Researcher: The target is a carrier domain-containing protein from unclassified Candidatus Omnitrophota.

Target sequence: MEKKLKFIIANCCQIEPSVVGGDAGINATPNWDSFGHLQIMVCVEQEFGVVLDTKTIAQLTSYKDILKYLKTGKKKNGK

Starting nanobody, numbered sequentially along the chain: DVQLQASGGGSVQAGGSLRLSCVASQNIIDNYAMGWYRQVPGSQRERVALIGSGRILYAGSVEGRFTISRDNAKNSIYLQMNNLKPEDSAVYYCRANRLYSYWGQGTQVTVSS

Predicted complex (target, then binder):
Amino acid sequence: MEKKLKFIIANCCQIEPSVVGGDAGINATPNWDSFGHLQIMVCVEQEFGVVLDTKTIAQLTSYKDILKYLKTGKKKNGK
Amino acid sequence: DVQLQASGGGSVQAGGSLRLSCVASQNIIDNYAMGWYRQVPGSQRERVALIGSGRILYAGSVEGRFTISRDNAKNSIYLQMNNLKPEDSAVYYCRANRLYSYWGQGTQVTVSS
């Protein structure tokens, strides 16, 4: 869900949801560094019921990549 | 509906230690990105430490001196602060973050030189 993902990013980066644009990502969005990225990944796992391994976390470095991952029906609920 | 209660602040001399506690009103510590933040008047809240999904991160300014931990049985997270410096003086807040974000009331830490 696009709206939920933008809220997660905004809260983790301590910015307004309206500032989260389609080009948001690591090193492109204020406070989306390694600390912010881990926080985003934890919130995505919990809210969307997905399990993200270390390789996937390292690959999902943008709003667009995270959204695509969630829409393509990747495994959810820890399997 | 989540309430967070932070405690353990106080005054200490430089080089001293304090341990902060944050108790959640519900059994949520495993289900949120939990963290500690700090704020001095006139500044934004600074990220201090994060614990979640089996991972721990620290701000560079506190790494090696501060330790975040959790105790799920007590619905609590902690911040052990060692080798405190005057620049660590701030109001410390705990946070539970997921889709919605909840903040505890702050606890004051004052470090004298």

Modeller: All structures and effects here come from computational prediction, not measurement.

Researcher: Evaluate the effect of R98N on the binder's affinity.

Modeller: Predicted affinity decreases. Arg98 in CDR3 forms a salt bridge with target Glu47 and hydrogen-bonds to the backbone of target Gln46. Short, neutral asparagine gives these up, and its backbone hydrogen bond to target Asn11 apparently cannot compensate.

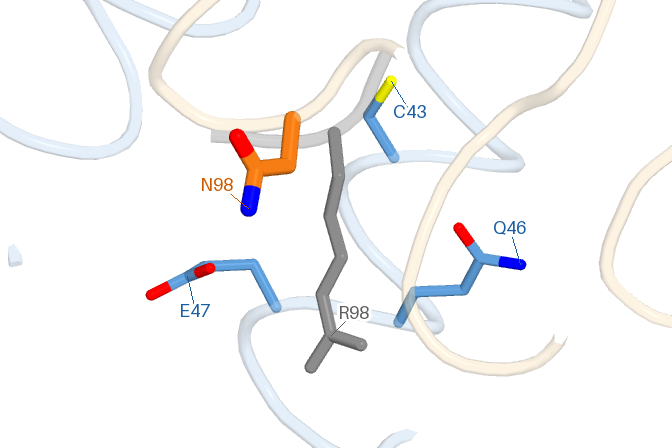
R98N near target Cys43, Gln46 and Glu47, with the old side chain gray, the new one orange and target residues blue. Each close-up shows one of several predicted models, with close polar atoms joined by dashes; the text goes by what most predictions agree on, which may be fewer bonds.

Researcher: Does Y58S make it a weaker binder?

Modeller: Not weaker, just equivalent in the prediction. Either residue at this CDR2 position only grazes target Phe35, so the ring seems to add little.

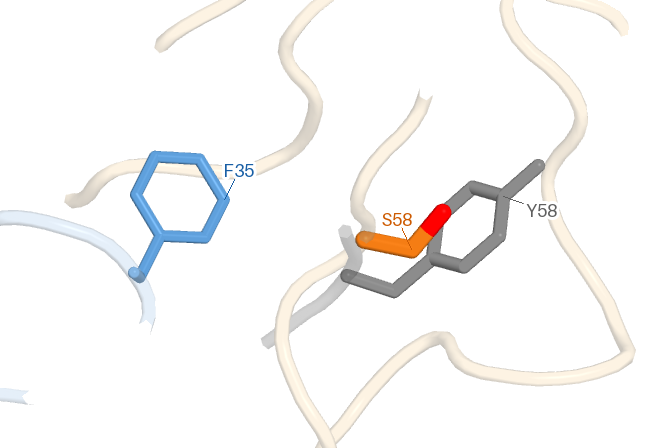
Y58S beside target Phe35.

Researcher: Does N31D/L57Y make it bind better?

Modeller: No, predicted binding stays about the same. Binder position 31, in CDR1, hardly reaches target Gln46 either way. In CDR2, Tyr57 keeps leucine's contacts with target Phe35 and Leu38 and adds Ser34. Binder Arg95 and Asn97 gain hydrogen bonds to target Gln39, without net benefit.

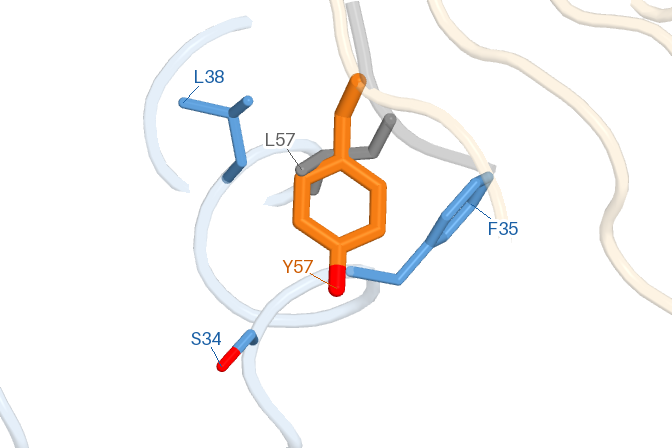
L57Y with target Ser34, Phe35 and Leu38.

Researcher: Does R95I/N97G strengthen its hold?

Modeller: No, modelled binding gets far weaker. In CDR3, Arg95 hydrogen-bonds to the backbone of target Asn11, and Asn97 rests against target Cys43. Isoleucine's side chain cannot donate that bond and glycine has no side chain, but the variant has no reliable placement, so the cause is uncertain.

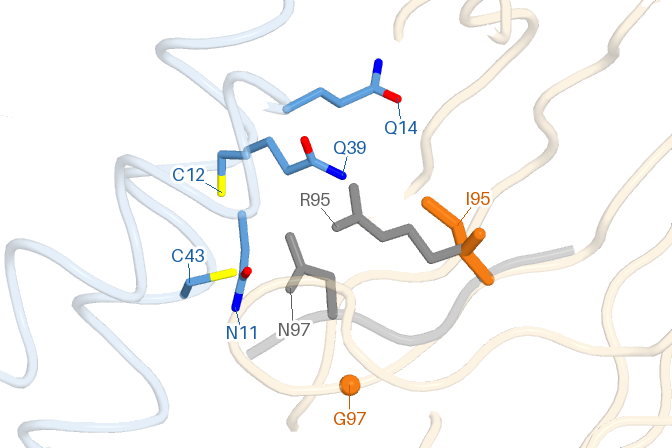
R95I/N97G laid onto the earlier design's pose, near target Asn11, Cys12, Gln14, Gln39 and Cys43.

Researcher: Give a verdict on R55N: tighter, looser or the same?

Modeller: Looser, as predicted. Arg55 in CDR2 only brushes target Leu38 and Ile57 here, while asparagine settles against Leu38. These contacts don't explain the decline.

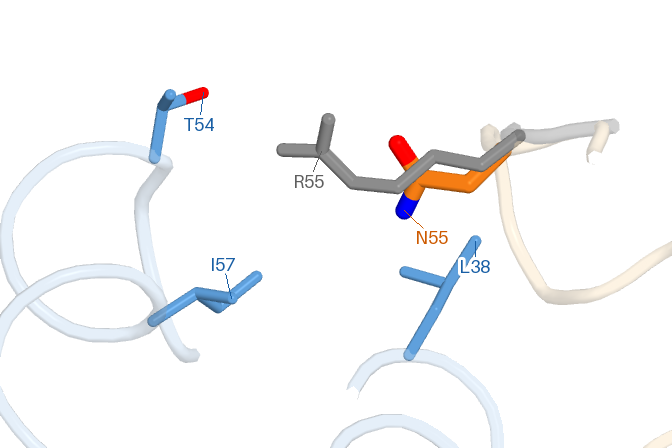
R55N near target Leu38, Thr54 and Ile57.

Researcher: Evaluate the effect of L57I.

Modeller: Predicted affinity increases, and this becomes the baseline. Like leucine, isoleucine lies against the hydrophobic target residues Phe35 and Leu38, and binder Asn97 gains a hydrogen bond to target Gln39. The different branching may seat the binder better, though that bond also appears with N31D/L57Y without any gain.

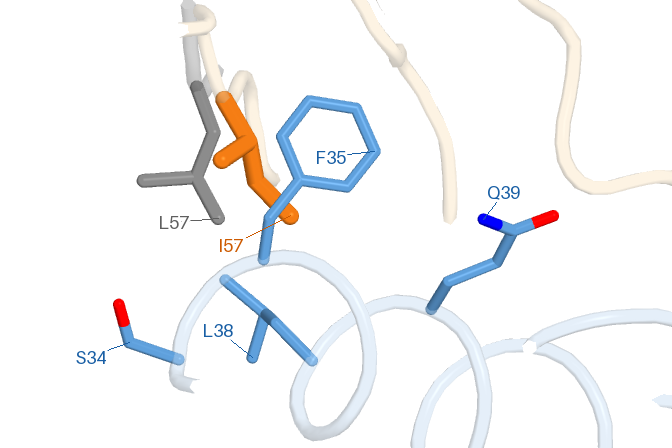
L57I with target Ser34, Phe35, Leu38 and Gln39.

Researcher: Is the binder weaker with S53Y/N97L?

Modeller: Yes, it is predicted to be weaker. Ser53 in CDR2 touches target Val42 and hydrogen-bonds to Glu45 and Gln46, whereas tyrosine merely leans on Gln46. Leu97 contacts target Asn11, Gln39 and Cys43 but loses the Gln39 hydrogen bond. Trading polar bonds for bulk may be the cost, though either mutation could be responsible.

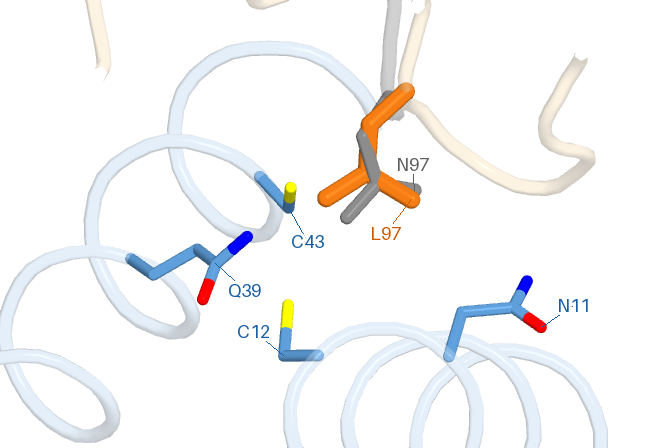
N97L among target Asn11, Cys12, Gln39 and Cys43.

Researcher: Does R98D improve binding?

Modeller: No, it is expected to bind worse. Aspartate replaces the salt bridge with a negative charge close to target Glu47, which probably repels it. Binder Ala33 also loses contact with target Val42, and binder Tyr100 with target Phe7.

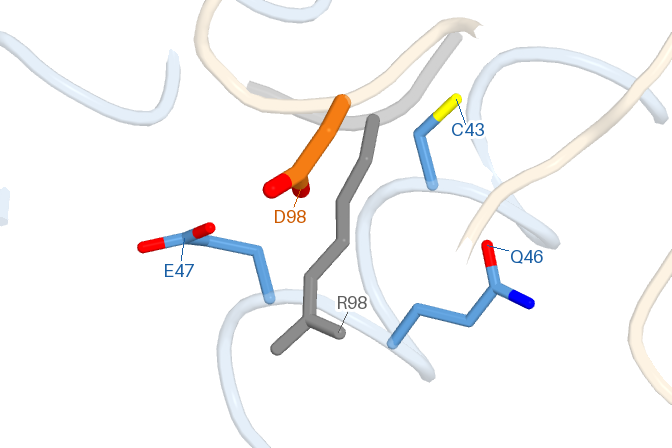
R98D near target Cys43, Gln46 and Glu47.

Researcher: Does G52P strengthen the hold?

Modeller: No, predicted binding gets much weaker. Gly52 in CDR2 scarcely meets target Val42. Proline presses against it, but binder Ala33 and Ser53 lose their own contacts there, and Ser53 loses its bond to target Glu45. The rigid ring probably crowds the site or reshapes the loop.

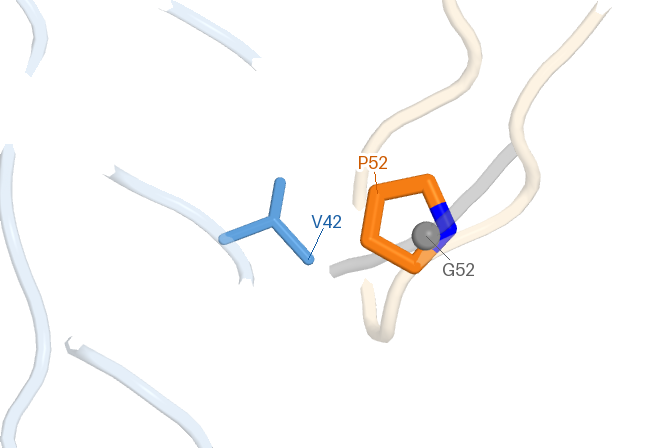
G52P beside target Val42.

Researcher: Your verdict on Y32F/I57L?

Modeller: Looser in the model. Binder position 32, in CDR1, only skims target Gln46 with either ring. Leu57 still meets target Phe35 and Leu38, but the bond from binder Asn97 to target Gln39 disappears. That fits the earlier preference for isoleucine over leucine, though Y32F may contribute.

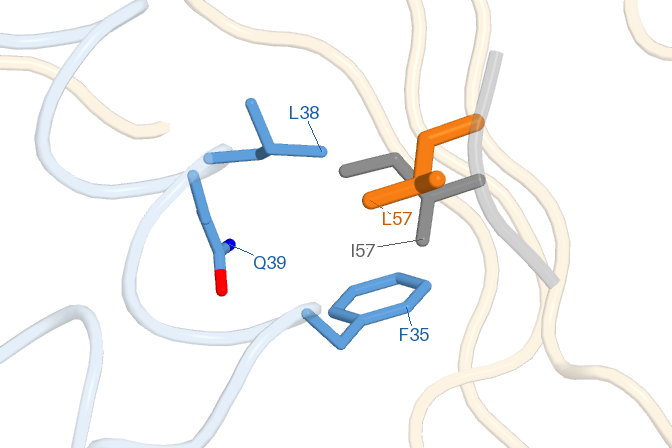
I57L with target Phe35, Leu38 and Gln39.

Researcher: Evaluate the effect of N31S/I57A.

Modeller: Predicted affinity increases, and both mutations enter the baseline. Binder Ser31, like asparagine, hardly touches target Gln46. Ala57 keeps contact with target Phe35 and releases Leu38, which binder Leu50 now picks up. A smaller side chain may let CDR2 sit closer, but this step cannot separate the two mutations.

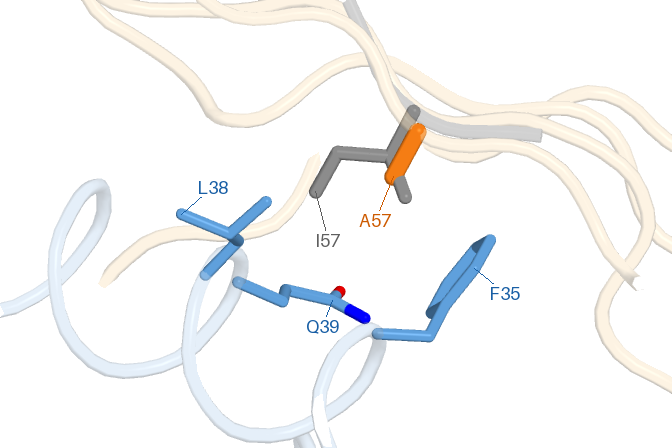
I57A with target Phe35, Leu38 and Gln39.

Researcher: Does R98G weaken the binder?

Modeller: Yes, the predicted loss is large. Glycine gives up the salt bridge to target Glu47 and the backbone bond to Gln46, leaving only glancing contacts. Binder Ser53 and Asn97 lose hydrogen bonds too. Together with asparagine and aspartate, this suggests the position needs arginine's reach and positive charge.

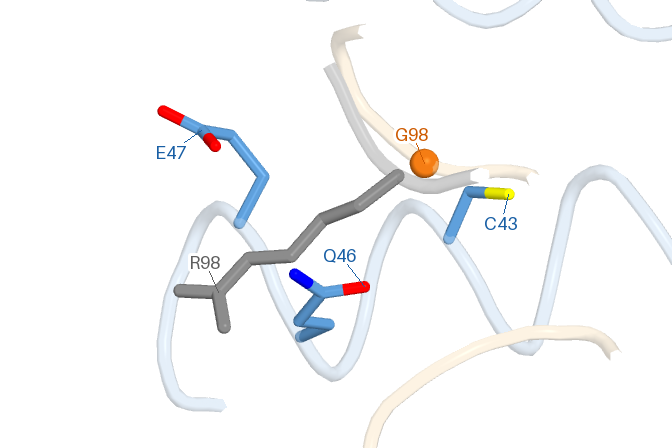
R98G near target Cys43, Gln46 and Glu47.

Researcher: Does L50Y make it bind better?

Modeller: No, modelled binding is far worse. Leu50 in CDR2 nestles against target Phe35, Leu38 and Gln39. Tyrosine keeps those contacts and adds Val42, but binder Asn97 loses its bond to Gln39. The ring may be too bulky for this spot.

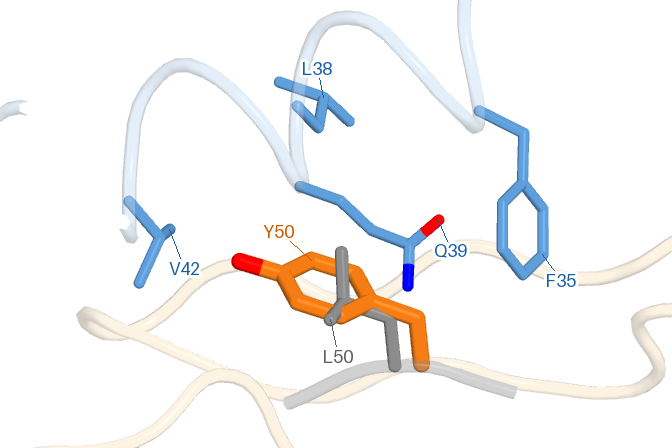
L50Y against target Phe35, Leu38, Gln39 and Val42.

Researcher: Does S53T/Y100W strengthen the hold?

Modeller: No, computed binding gets weaker. Thr53 keeps the hydrogen bond to target Glu45 but loses the one to Gln46, along with the Val42 contact. In CDR3, Tyr100 rests on target Phe7, whereas tryptophan only brushes target Asn11. Either larger residue could be the poorer fit.

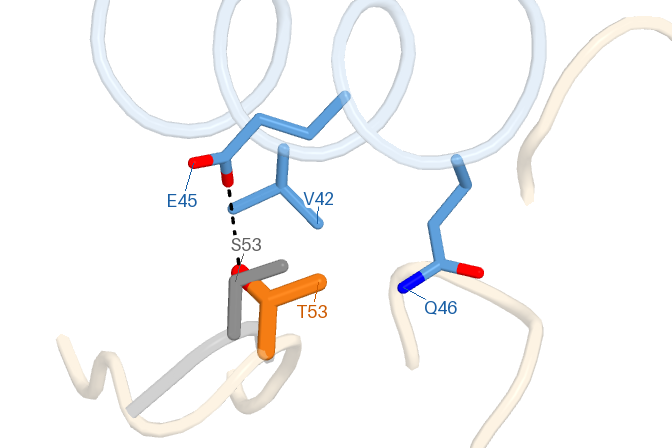
S53T with target Val42, Glu45 and Gln46.

Researcher: Tighter, looser or the same with G52I/L99E?

Modeller: Much looser, by prediction. Leu99 in CDR3 lies against target Lys4, Phe7 and Glu47, with a backbone hydrogen bond to Asn11. Glutamate could bring like charge toward Glu47, and Ile52 could crowd target Val42. Both ideas are tentative, since no dependable pose emerges.

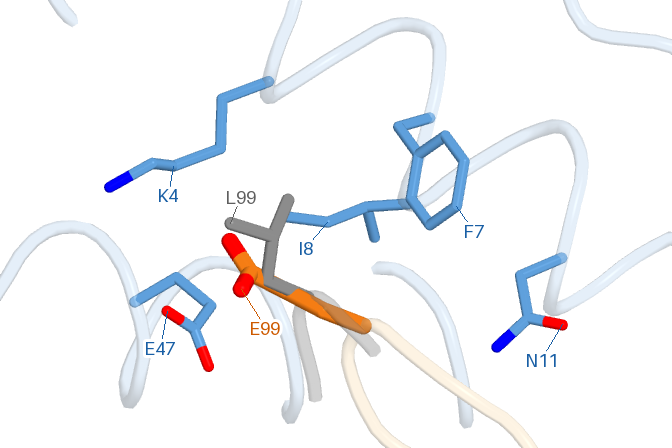
L99E near target Lys4, Phe7, Ile8, Asn11 and Glu47.

Researcher: Evaluate the effect of R55A/A57I.

Modeller: Predicted affinity decreases sharply. In this baseline, Arg55 forms a salt bridge with target Glu45, hydrogen-bonds to the backbone of target Leu52 and touches target Ile57. Alanine keeps no steady contact, while binder Ile57 regains target Leu38. Losing the arginine is a plausible cause, though undoing I57A may matter too.

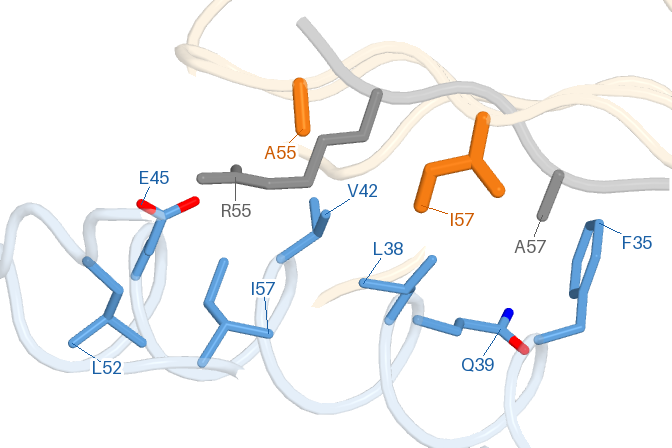
R55A/A57I with target Phe35, Leu38, Gln39, Val42, Glu45, Leu52 and Ile57.

Researcher: Is it a weaker binder with D30Y/Y58D?

Modeller: Yes, far weaker in the prediction. Binder position 30, in CDR1, only grazes target Gln46 either way, and Asp58 loses tyrosine's faint contact with target Phe35. Contacts shift elsewhere: binder Arg47 gains a bond to the backbone of target Cys12, while binder Leu50 leaves target Leu38 and binder Ser53 loses target Val42 and its Gln46 bond. The mutated residues' own contacts don't explain so large a drop.

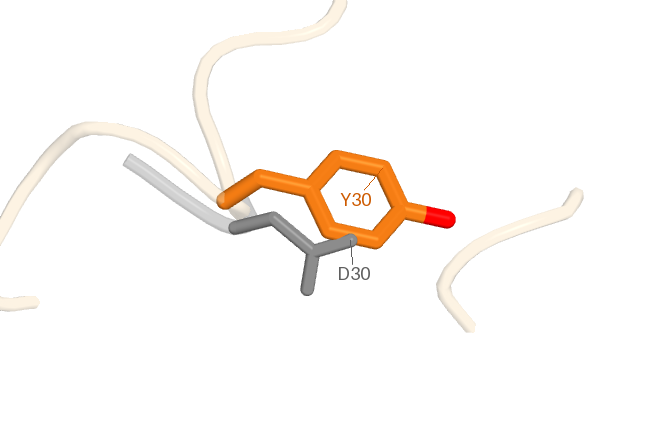
D30Y, with no target residue close enough to be drawn.

Researcher: Which design is best overall?

Modeller: The one carrying N31S/L57A relative to the start. It is predicted to bind far better than the starting nanobody, with moderate confidence in the modelled interface.

Final sequence: DVQLQASGGGSVQAGGSLRLSCVASQNIIDSYAMGWYRQVPGSQRERVALIGSGRIAYAGSVEGRFTISRDNAKNSIYLQMNNLKPEDSAVYYCRANRLYSYWGQGTQVTVSS

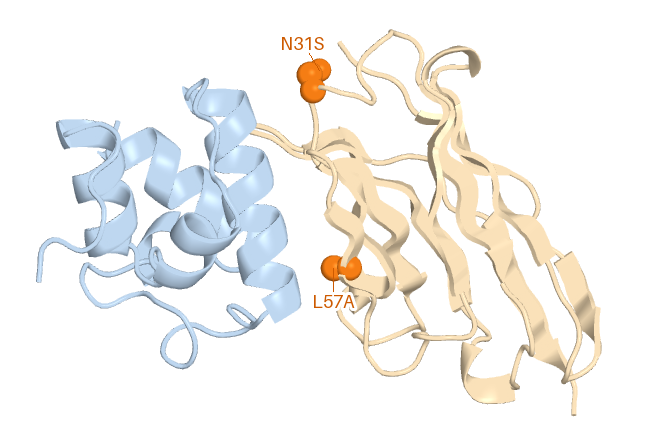
The final complex, with the target pale blue, the binder pale orange and side chains that differ from the start as orange spheres.

Researcher: What does this target want from a binder?

Modeller: The predictions favor a compact CDR2 against the target's helical Phe35, Leu38 and Val42 surface: leucine at binder position 50, glycine at 52 and, alongside Ser31, alanine at 57. They favor arginine at binder positions 98 and 55, facing target Glu47 and Glu45, and a small hydrogen-bonding serine at 53.

In CDR3, the best model has Arg95 and Asn97 bonding to target Asn11 and Gln39, and Leu99 and Tyr100 covering target Phe7, though these positions change only in paired mutations. Framework Tyr37 bonds to target Gln39 and framework Arg47 pairs with target Asp33, both untested.

The predictions argue against bulk at binder positions 50 and 52, shortening either arginine at 55 or 98, and negative charge near target Glu47. Added contacts alone often bring no predicted gain, especially when neighboring residues lose theirs.